# A nanobody against a HEAT repeat protein from Paenibacillus

A phenylalanine, displayed on a helix among charged neighbours, was the most distinctive residue of the site addressed here. It belonged to the target, a HEAT repeat domain-containing protein from Paenibacillus, and the binder was a 113-residue nanobody. All structures were modelled, so every effect on binding should be read as a prediction.

Target sequence: MYKELDTLLTDFQDADNYWYDVGCLTAEKLIKMFKQEDWNKFSDDLLTKSLGWQKRLAYCLGDGSNLVELKILLTLASVEDADLFEVCIDSLRSFTSEENKRIIRENRFIIDKVKEVIPKTGVVSRGIFHDFLDNIDEDFLN

Starting nanobody: QVQLVESGGGLVQPGRSLRLSCAASGYNFSNQDMAWYRQAPGKQRELVASISYNGRTDYADSVKGRFTISRDNGKNTVYLQMNSLKPEDTAVYYCNVLYGLYWGQGTQVTVSS

Computed backbone of the complex, before any changes:
Amino acid sequence: MYKELDTLLTDFQDADNYWYDVGCLTAEKLIKMFKQEDWNKFSDDLLTKSLGWQKRLAYCLGDGSNLVELKILLTLASVEDADLFEVCIDSLRSFTSEENKRIIRENRFIIDKVKEVIPKTGVVSRGIFHDFLDNIDEDFLN
Amino acid sequence: QVQLVESGGGLVQPGRSLRLSCAASGYNFSNQDMAWYRQAPGKQRELVASISYNGRTDYADSVKGRFTISRDNGKNTVYLQMNSLKPEDTAVYYCNVLYGLYWGQGTQVTVSS
Repeated sequence: MYKELDTLLTDFQDADNYWYDVGCLTAEKLIKMFKQEDWNKFSDDLLTKSLGWQKRLAYCLGDGSNLVELKILLTLASVEDADLFEVCIDSLRSFTSEENKRIIRENRFIIDKVKEVIPKTGVVSRGIFHDFLDNIDEDFLN
Repeated sequence: QVQLVESGGGLVQPGRSLRLSCAASGYNFSNQDMAWYRQAPGKQRELVASISYNGRTDYADSVKGRFTISRDNGKNTVYLQMNSLKPEDTAVYYCNVLYGLYWGQGTQVTVSS
């Protein structure tokens, strides 16, 4: 299953929003079929992939019952790219259980980076970032 | 590719000290909150200590005052100084990014009289 997911994320053309409507459903189905070997290969390669690959993946994650998806988003949020960071934070907002919120609150780099970028972003992005902080009970000014 | 290589474990008597090291590669290390975990036989892996990207530390109650986590960003390395070791500290010790995906092989610490 990892080879199929990698091919899908690699070969997708960036020219339109087809990914958001159809490509994500295929990616989610493949991830649900992952065995341990697929997860091992996925984890080894995750940070070596292109920003396009990573952004397409990050957009599709948000199953709040899946701790592995949470860890993937936290990992990708540490990559130095503003668009990828925003996609990761947007998807992290779906992780609403108290255990998930506790895990997210313990990530000091991501939280401090959200607070740093808020004054530099437009209105829509700023709303995403403030909602993220609110969901985990973080005060923007602290 | 991400690699985490733990070292410095061994067999020691109660009351003695060990210093564990963890070499990390494949990350932007200075942006990572790092942690030490341990797993005793038949138990779940547990968080022992964490150190944020900017040097703030936290410890499990069972090790507070005895263990010290530190980091050297120039060497992409995180350390665990373990003083006053007890038999209950016997475990395989792993470093990781805090809640990270990647695991190394760990290093065995055995505290036995």

Residues are numbered sequentially along each chain, without an antibody numbering scheme. Each mutant was built from the best design so far, the current lead, and compared with it.

## The binding loops around Phe109

At the start, the binder's Asn31 in CDR1 lay against target Phe109 and hydrogen-bonded to Glu80. Binder Asp33 and Tyr53 gripped the same target helix around Arg108, while CDR3 reached across to neighbouring helices.

Due to N31R, Q32L and R56S, the first mutant's interaction was predicted to be undermined. The binder's Arg31 kept the Phe109 contact, formed a salt bridge with target Glu80 and hydrogen-bonded to the Ser78 backbone, but approached the like-charged Lys113. Leu32 rested on Ser78, which glutamine had only grazed, and position 56 had no lasting contact before or after. Binder Asp33 stopped leaning on target Arg108, a loss that may have offset the gains.

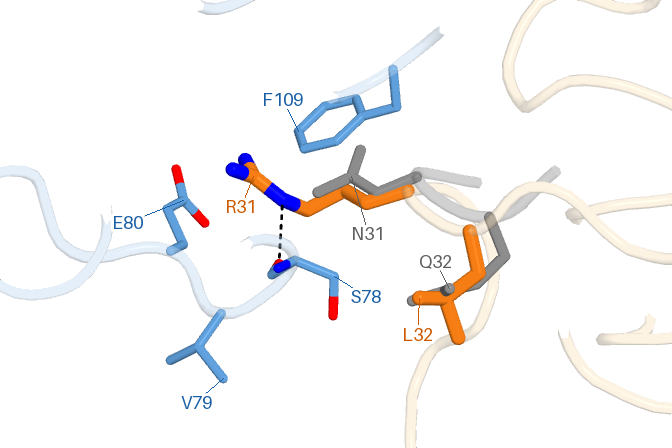
N31R and Q32L are shown near Ser78, Glu80 and Phe109, with old side chains gray, new ones orange and target residues blue. Throughout, dashed lines are the polar contacts of just the one model drawn; the discussion ignores those that don't recur across predictions.

When N31Y, Q32F and N54D were assessed, the model had the binder greatly underperforming the current lead. It could not be placed reliably on the target. Adjacent aromatic rings may have crowded CDR1, and the new aspartate replaced a residue that skimmed target Asp112, inviting repulsion.

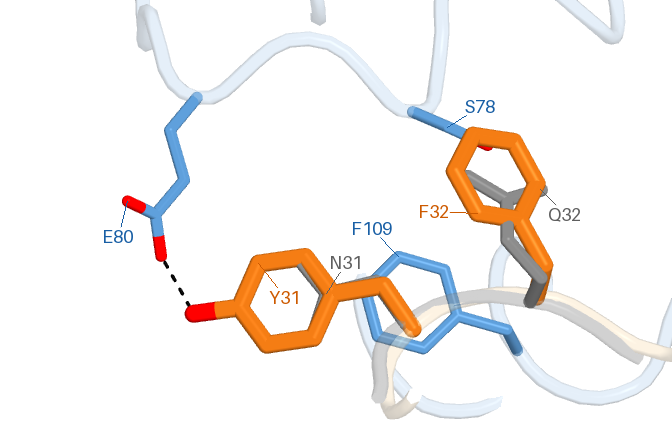
N31Y and Q32F are shown beside target Ser78, Glu80 and Phe109.

With S52E, L98E and Y99M in place, predicted binding was much weaker, again without a dependable binding geometry. In the current lead, Ser52 touched target Arg108, Leu98 touched Glu106, and Tyr99 lay on Ile103 while hydrogen-bonding to Arg102 and Glu106. Methionine could not reproduce the hydroxyl's bonds, and Glu98 probably brought acid against acid.

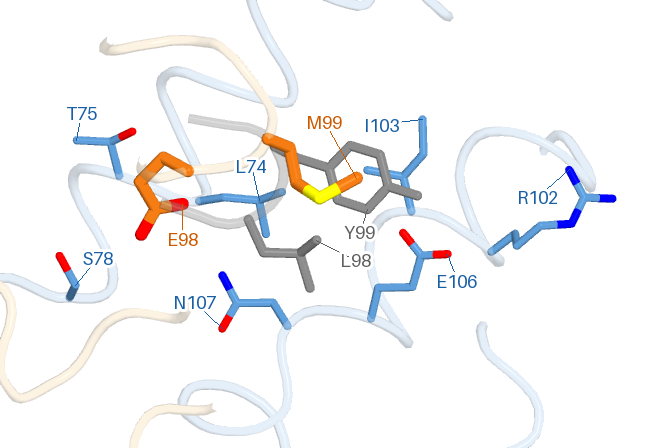
Y99M and L98E are shown near target Arg102, Ile103 and Glu106.

The computed consequence of N31R, Q32I and R56S was strengthened binding, and this mutant became the current lead. Arg31 hydrogen-bonded to the backbone of target Ser78 and Val79 and lay along Glu80 and Phe109, though still close to Lys113. Ile32 only brushed Ser78, Ser56 stayed clear of the target, and Asp33 kept its Arg108 contact. Only isoleucine in place of leucine separated this design from the first mutant. The β-branched side chain may have supported a loop shape that suited its neighbours.

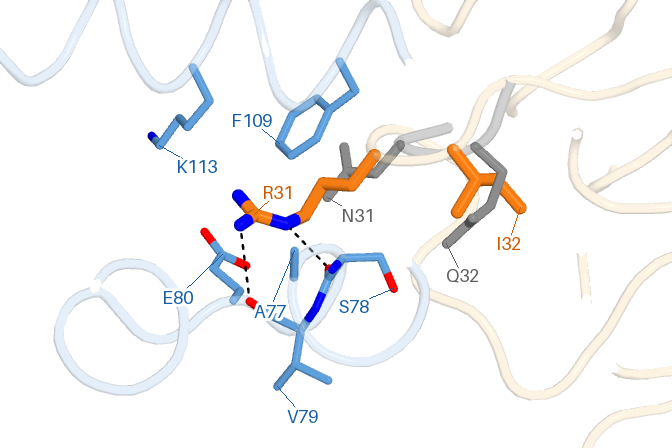
N31R and Q32I are shown with target Ser78, Val79, Glu80, Phe109 and Lys113.

## CDR1 and the flanks of CDR3

Given Y27L, N28S and L98R, the model expected diminished binding. The binder's Arg98 gained a salt bridge with target Glu106, and Leu101 reached Thr75. However, Leu27 scarcely met target Leu47, which tyrosine had covered, and Ser28 lacked asparagine's hydrogen bond to Glu80. Binder Asp33 also lost contact with Arg108 and its bond to the Phe109 backbone. One new ion pair apparently could not repay these scattered losses.

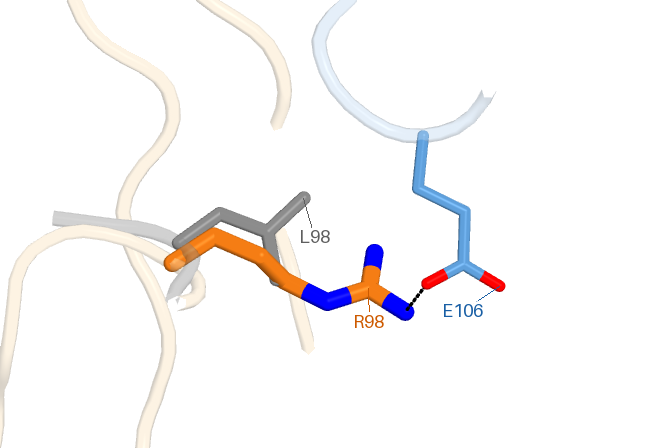
L98R is shown next to target Glu106.

Due to R31N, G100D and Y102H, the modelled interaction was severely undermined. Asn31 bonded to target Ser78 and Glu80 but missed the Val79 backbone, and Asp100 made only glancing contact with Lys71 and Thr75. His102 exchanged tyrosine's bond to the Ser43 backbone for one to Asp44. The binder's Asp33 and Leu101 also drew away from target Arg108 and Ile72, respectively, and no single mutation could be blamed.

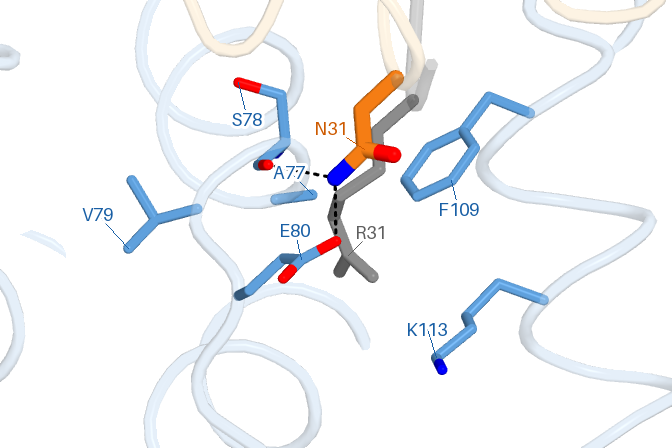
R31N is shown near target Ser78, Val79, Glu80 and Phe109.

On assessment of N28P, I32Y and S56R, the binder was predicted to perform like the current lead, which was retained. The nanobody shifted on the target. Pro28 met target Thr48 instead of bonding to Glu80, while Tyr32 lay against Leu47 and Val79 and hydrogen-bonded to the Leu47 backbone and Gln54. Arg56 reached Phe109 and paired with Glu116. In return, binder Arg31 surrendered its backbone hydrogen bonds and Glu80 contact, suggesting an even trade between the two arrangements.

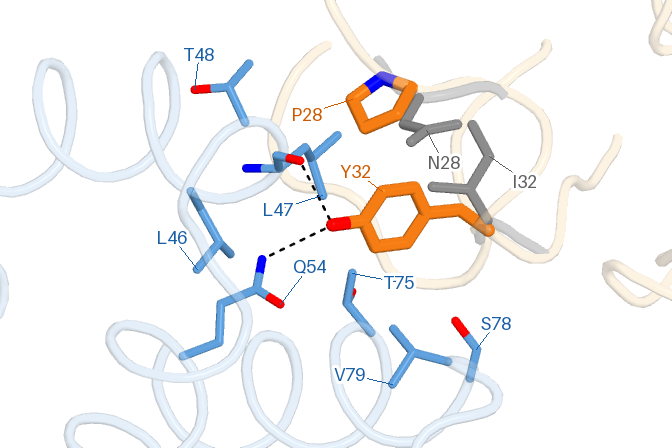
I32Y and N28P are shown near target Leu47, Thr48, Gln54 and Val79, with the old binder laid onto the new pose.

## CDR3 and CDR2 against the target helices

With L101V alone in place, computed binding was weaker than for the current lead. Valine touched target Lys71 and Ile72 just as leucine had, so the contacts did not explain the decline. The shorter side chain perhaps filled the space less completely.

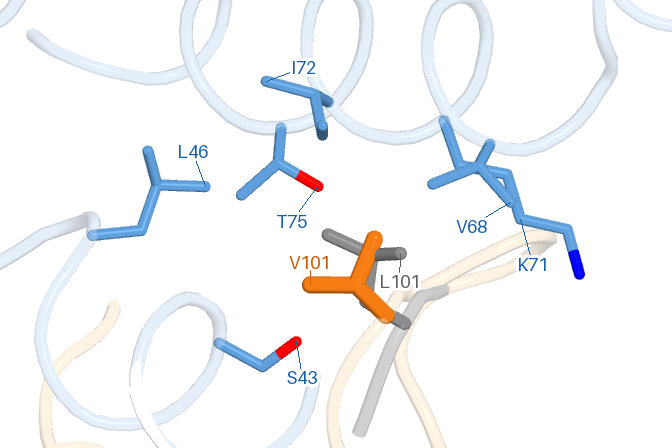
L101V is shown among target Val68, Lys71, Ile72 and Thr75.

The predicted consequence of Y102W was greatly weakened binding, and the model found no convincing placement. The binder's Tyr102 had fitted against target Ser43 and bonded to its backbone. Tryptophan's double ring was probably too bulky for that spot.

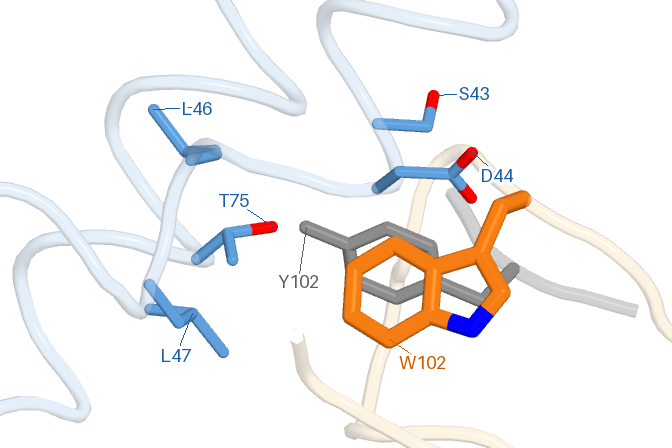
Y102W is shown beside target Ser43, Leu46 and Leu47.

Given L98G, Y99D and L101D, the model expected sharply diminished binding and left the complex uncertain. These mutations stripped CDR3 of side chains that had covered target Glu106, Ile103, Lys71 and Ile72. Aspartates are costly to bury against isoleucines, and Asp99 may also have been repelled by Glu106.

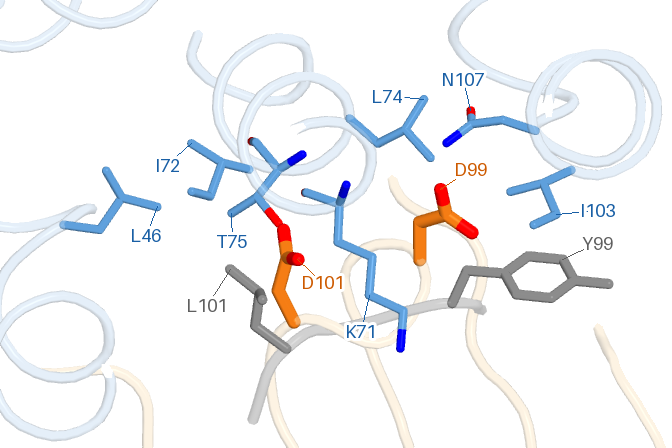
Y99D and L101D are shown near target Lys71, Ile72 and Ile103, with the mutant laid onto the earlier design's pose.

Due to Y53N, N54Y and G100P, the interaction was predicted to be heavily undermined, with no reliable docking. The binder's Tyr53 had spanned target Arg108, Phe109 and Asp112, hydrogen-bonding to the last, and asparagine offered far less surface. A ring at the peripheral position 54 evidently did not compensate, and proline may have distorted CDR3.

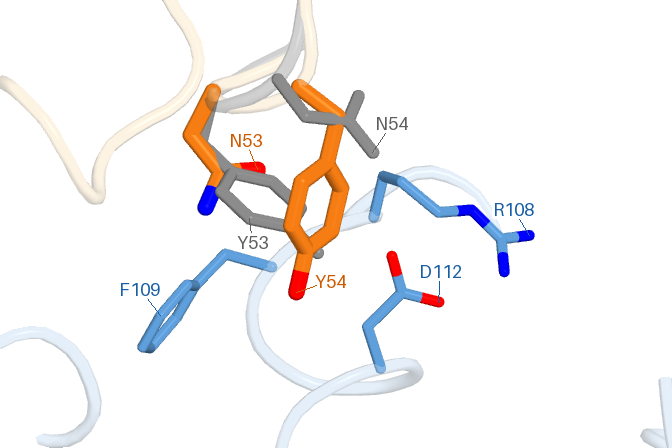
Y53N and N54Y are shown near target Arg108, Phe109 and Asp112, with the mutant laid onto the earlier design's pose.

Assessed with I32Q, D33N and Y99R, the binder fell far short of the current lead in the prediction, and its position was unresolved. Asp33 had accepted hydrogen bonds from the backbone of target Arg108 and Phe109, a role for which neutral asparagine is less suited. Arg99 could in principle pair with target Glu106, but removed the ring that lay on Ile103. The return of Gln32 may also have contributed.

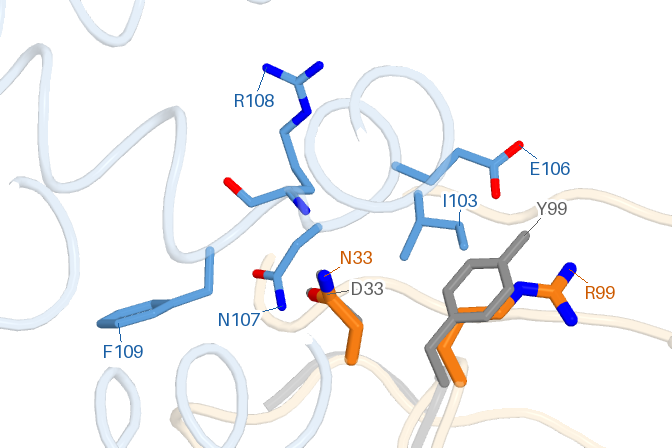
Y99R and D33N are shown near target Ile103, Glu106, Arg108 and Phe109, with the mutant laid onto the earlier design's pose.

## The Glu80 loop and the Ser43 helix

With S30E, R31E and Y102S in place, modelled binding was far weaker. Glu30 made no lasting contact, and Glu31 lost arginine's backbone bonds while facing the like charge of target Glu80. The small Ser102 merely grazed target Ser43 and Asp44. The binder's Leu101 backbone gained a bond to Ser43, but its Tyr27 and Asp33 no longer rested on Leu47 and Arg108.

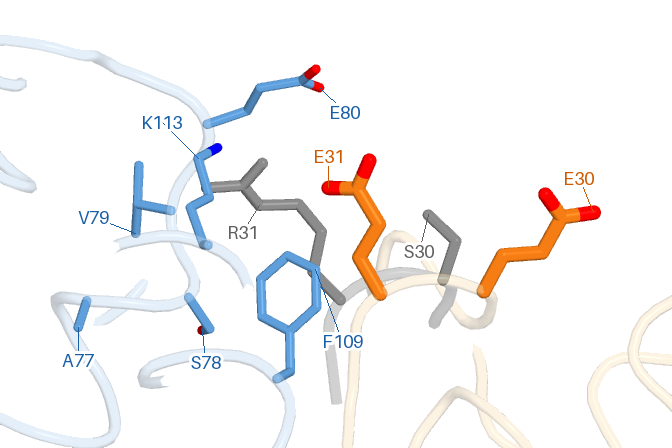
R31E and S30E are shown near target Ser78, Glu80, Phe109 and Lys113.

The computed consequence of R31K alone was greatly weakened binding. Lysine preserved the charge, touched target Phe109 and formed a salt bridge with Glu80, yet lost the bonds to the Ser78 and Val79 backbone. Arginine's value therefore seemed to lie in its flat guanidinium group, which can donate hydrogen bonds to neighbouring carbonyls at once.

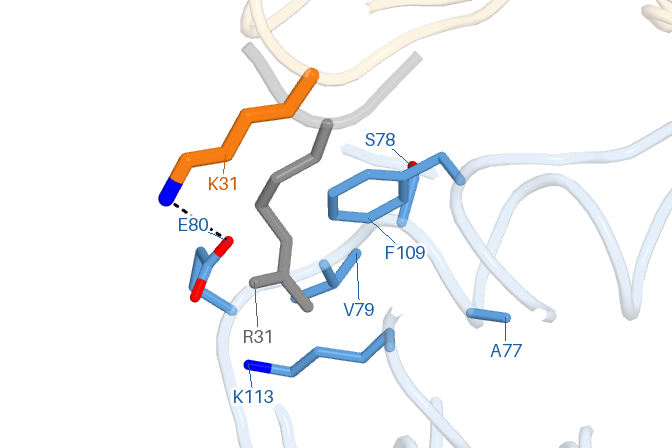
R31K is shown with target Ser78, Val79, Glu80 and Phe109.

Given Y102F, the model expected improved binding, and this mutant became the current lead. Removing the hydroxyl cost the hydrogen bond to the target's Ser43 backbone, and binder Leu101 left Ile72. The ring, however, now nestled against target Phe42 and Leu46 as well as Ser43. Nonpolar burial was apparently worth more here than the polar bond.

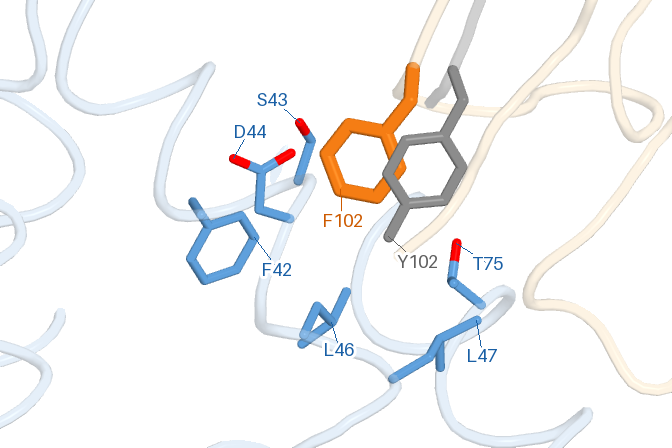
Y102F is shown against target Phe42, Ser43 and Leu46.

## The whole interface

The best design carried N31R, Q32I, R56S and Y102F. It was predicted to bind far better than the starting nanobody, through a confidently modelled interface.

Final nanobody: QVQLVESGGGLVQPGRSLRLSCAASGYNFSRIDMAWYRQAPGKQRELVASISYNGSTDYADSVKGRFTISRDNGKNTVYLQMNSLKPEDTAVYYCNVLYGLFWGQGTQVTVSS

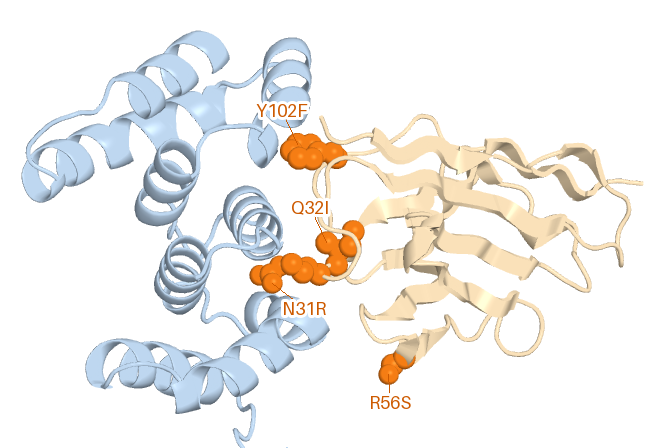
The final complex is shown with the target pale blue, the binder pale orange and the side chains that differ from the start as orange spheres.

For this target, the predictions favored arginine at binder position 31, reaching the backbone of target Ser78 and Val79, with isoleucine rather than leucine beside it. They favored phenylalanine at 102, against target Phe42 and Leu46, and leucine over valine at 101.

They also supported keeping binder Asp33 and Tyr53 on the target's Arg108–Asp112 stretch, Tyr99 on Ile103 and Glu106, and Tyr27 on Leu47, although these were only ever mutated alongside other residues. The changes to avoid were lysine at 31, tryptophan at 102, and combinations that put acids near target Glu80, Glu106 or Asp112. A new salt bridge was no guarantee of better predicted binding, and backbone hydrogen bonds at 31 and a well-fitted ring at 102 appeared to matter more.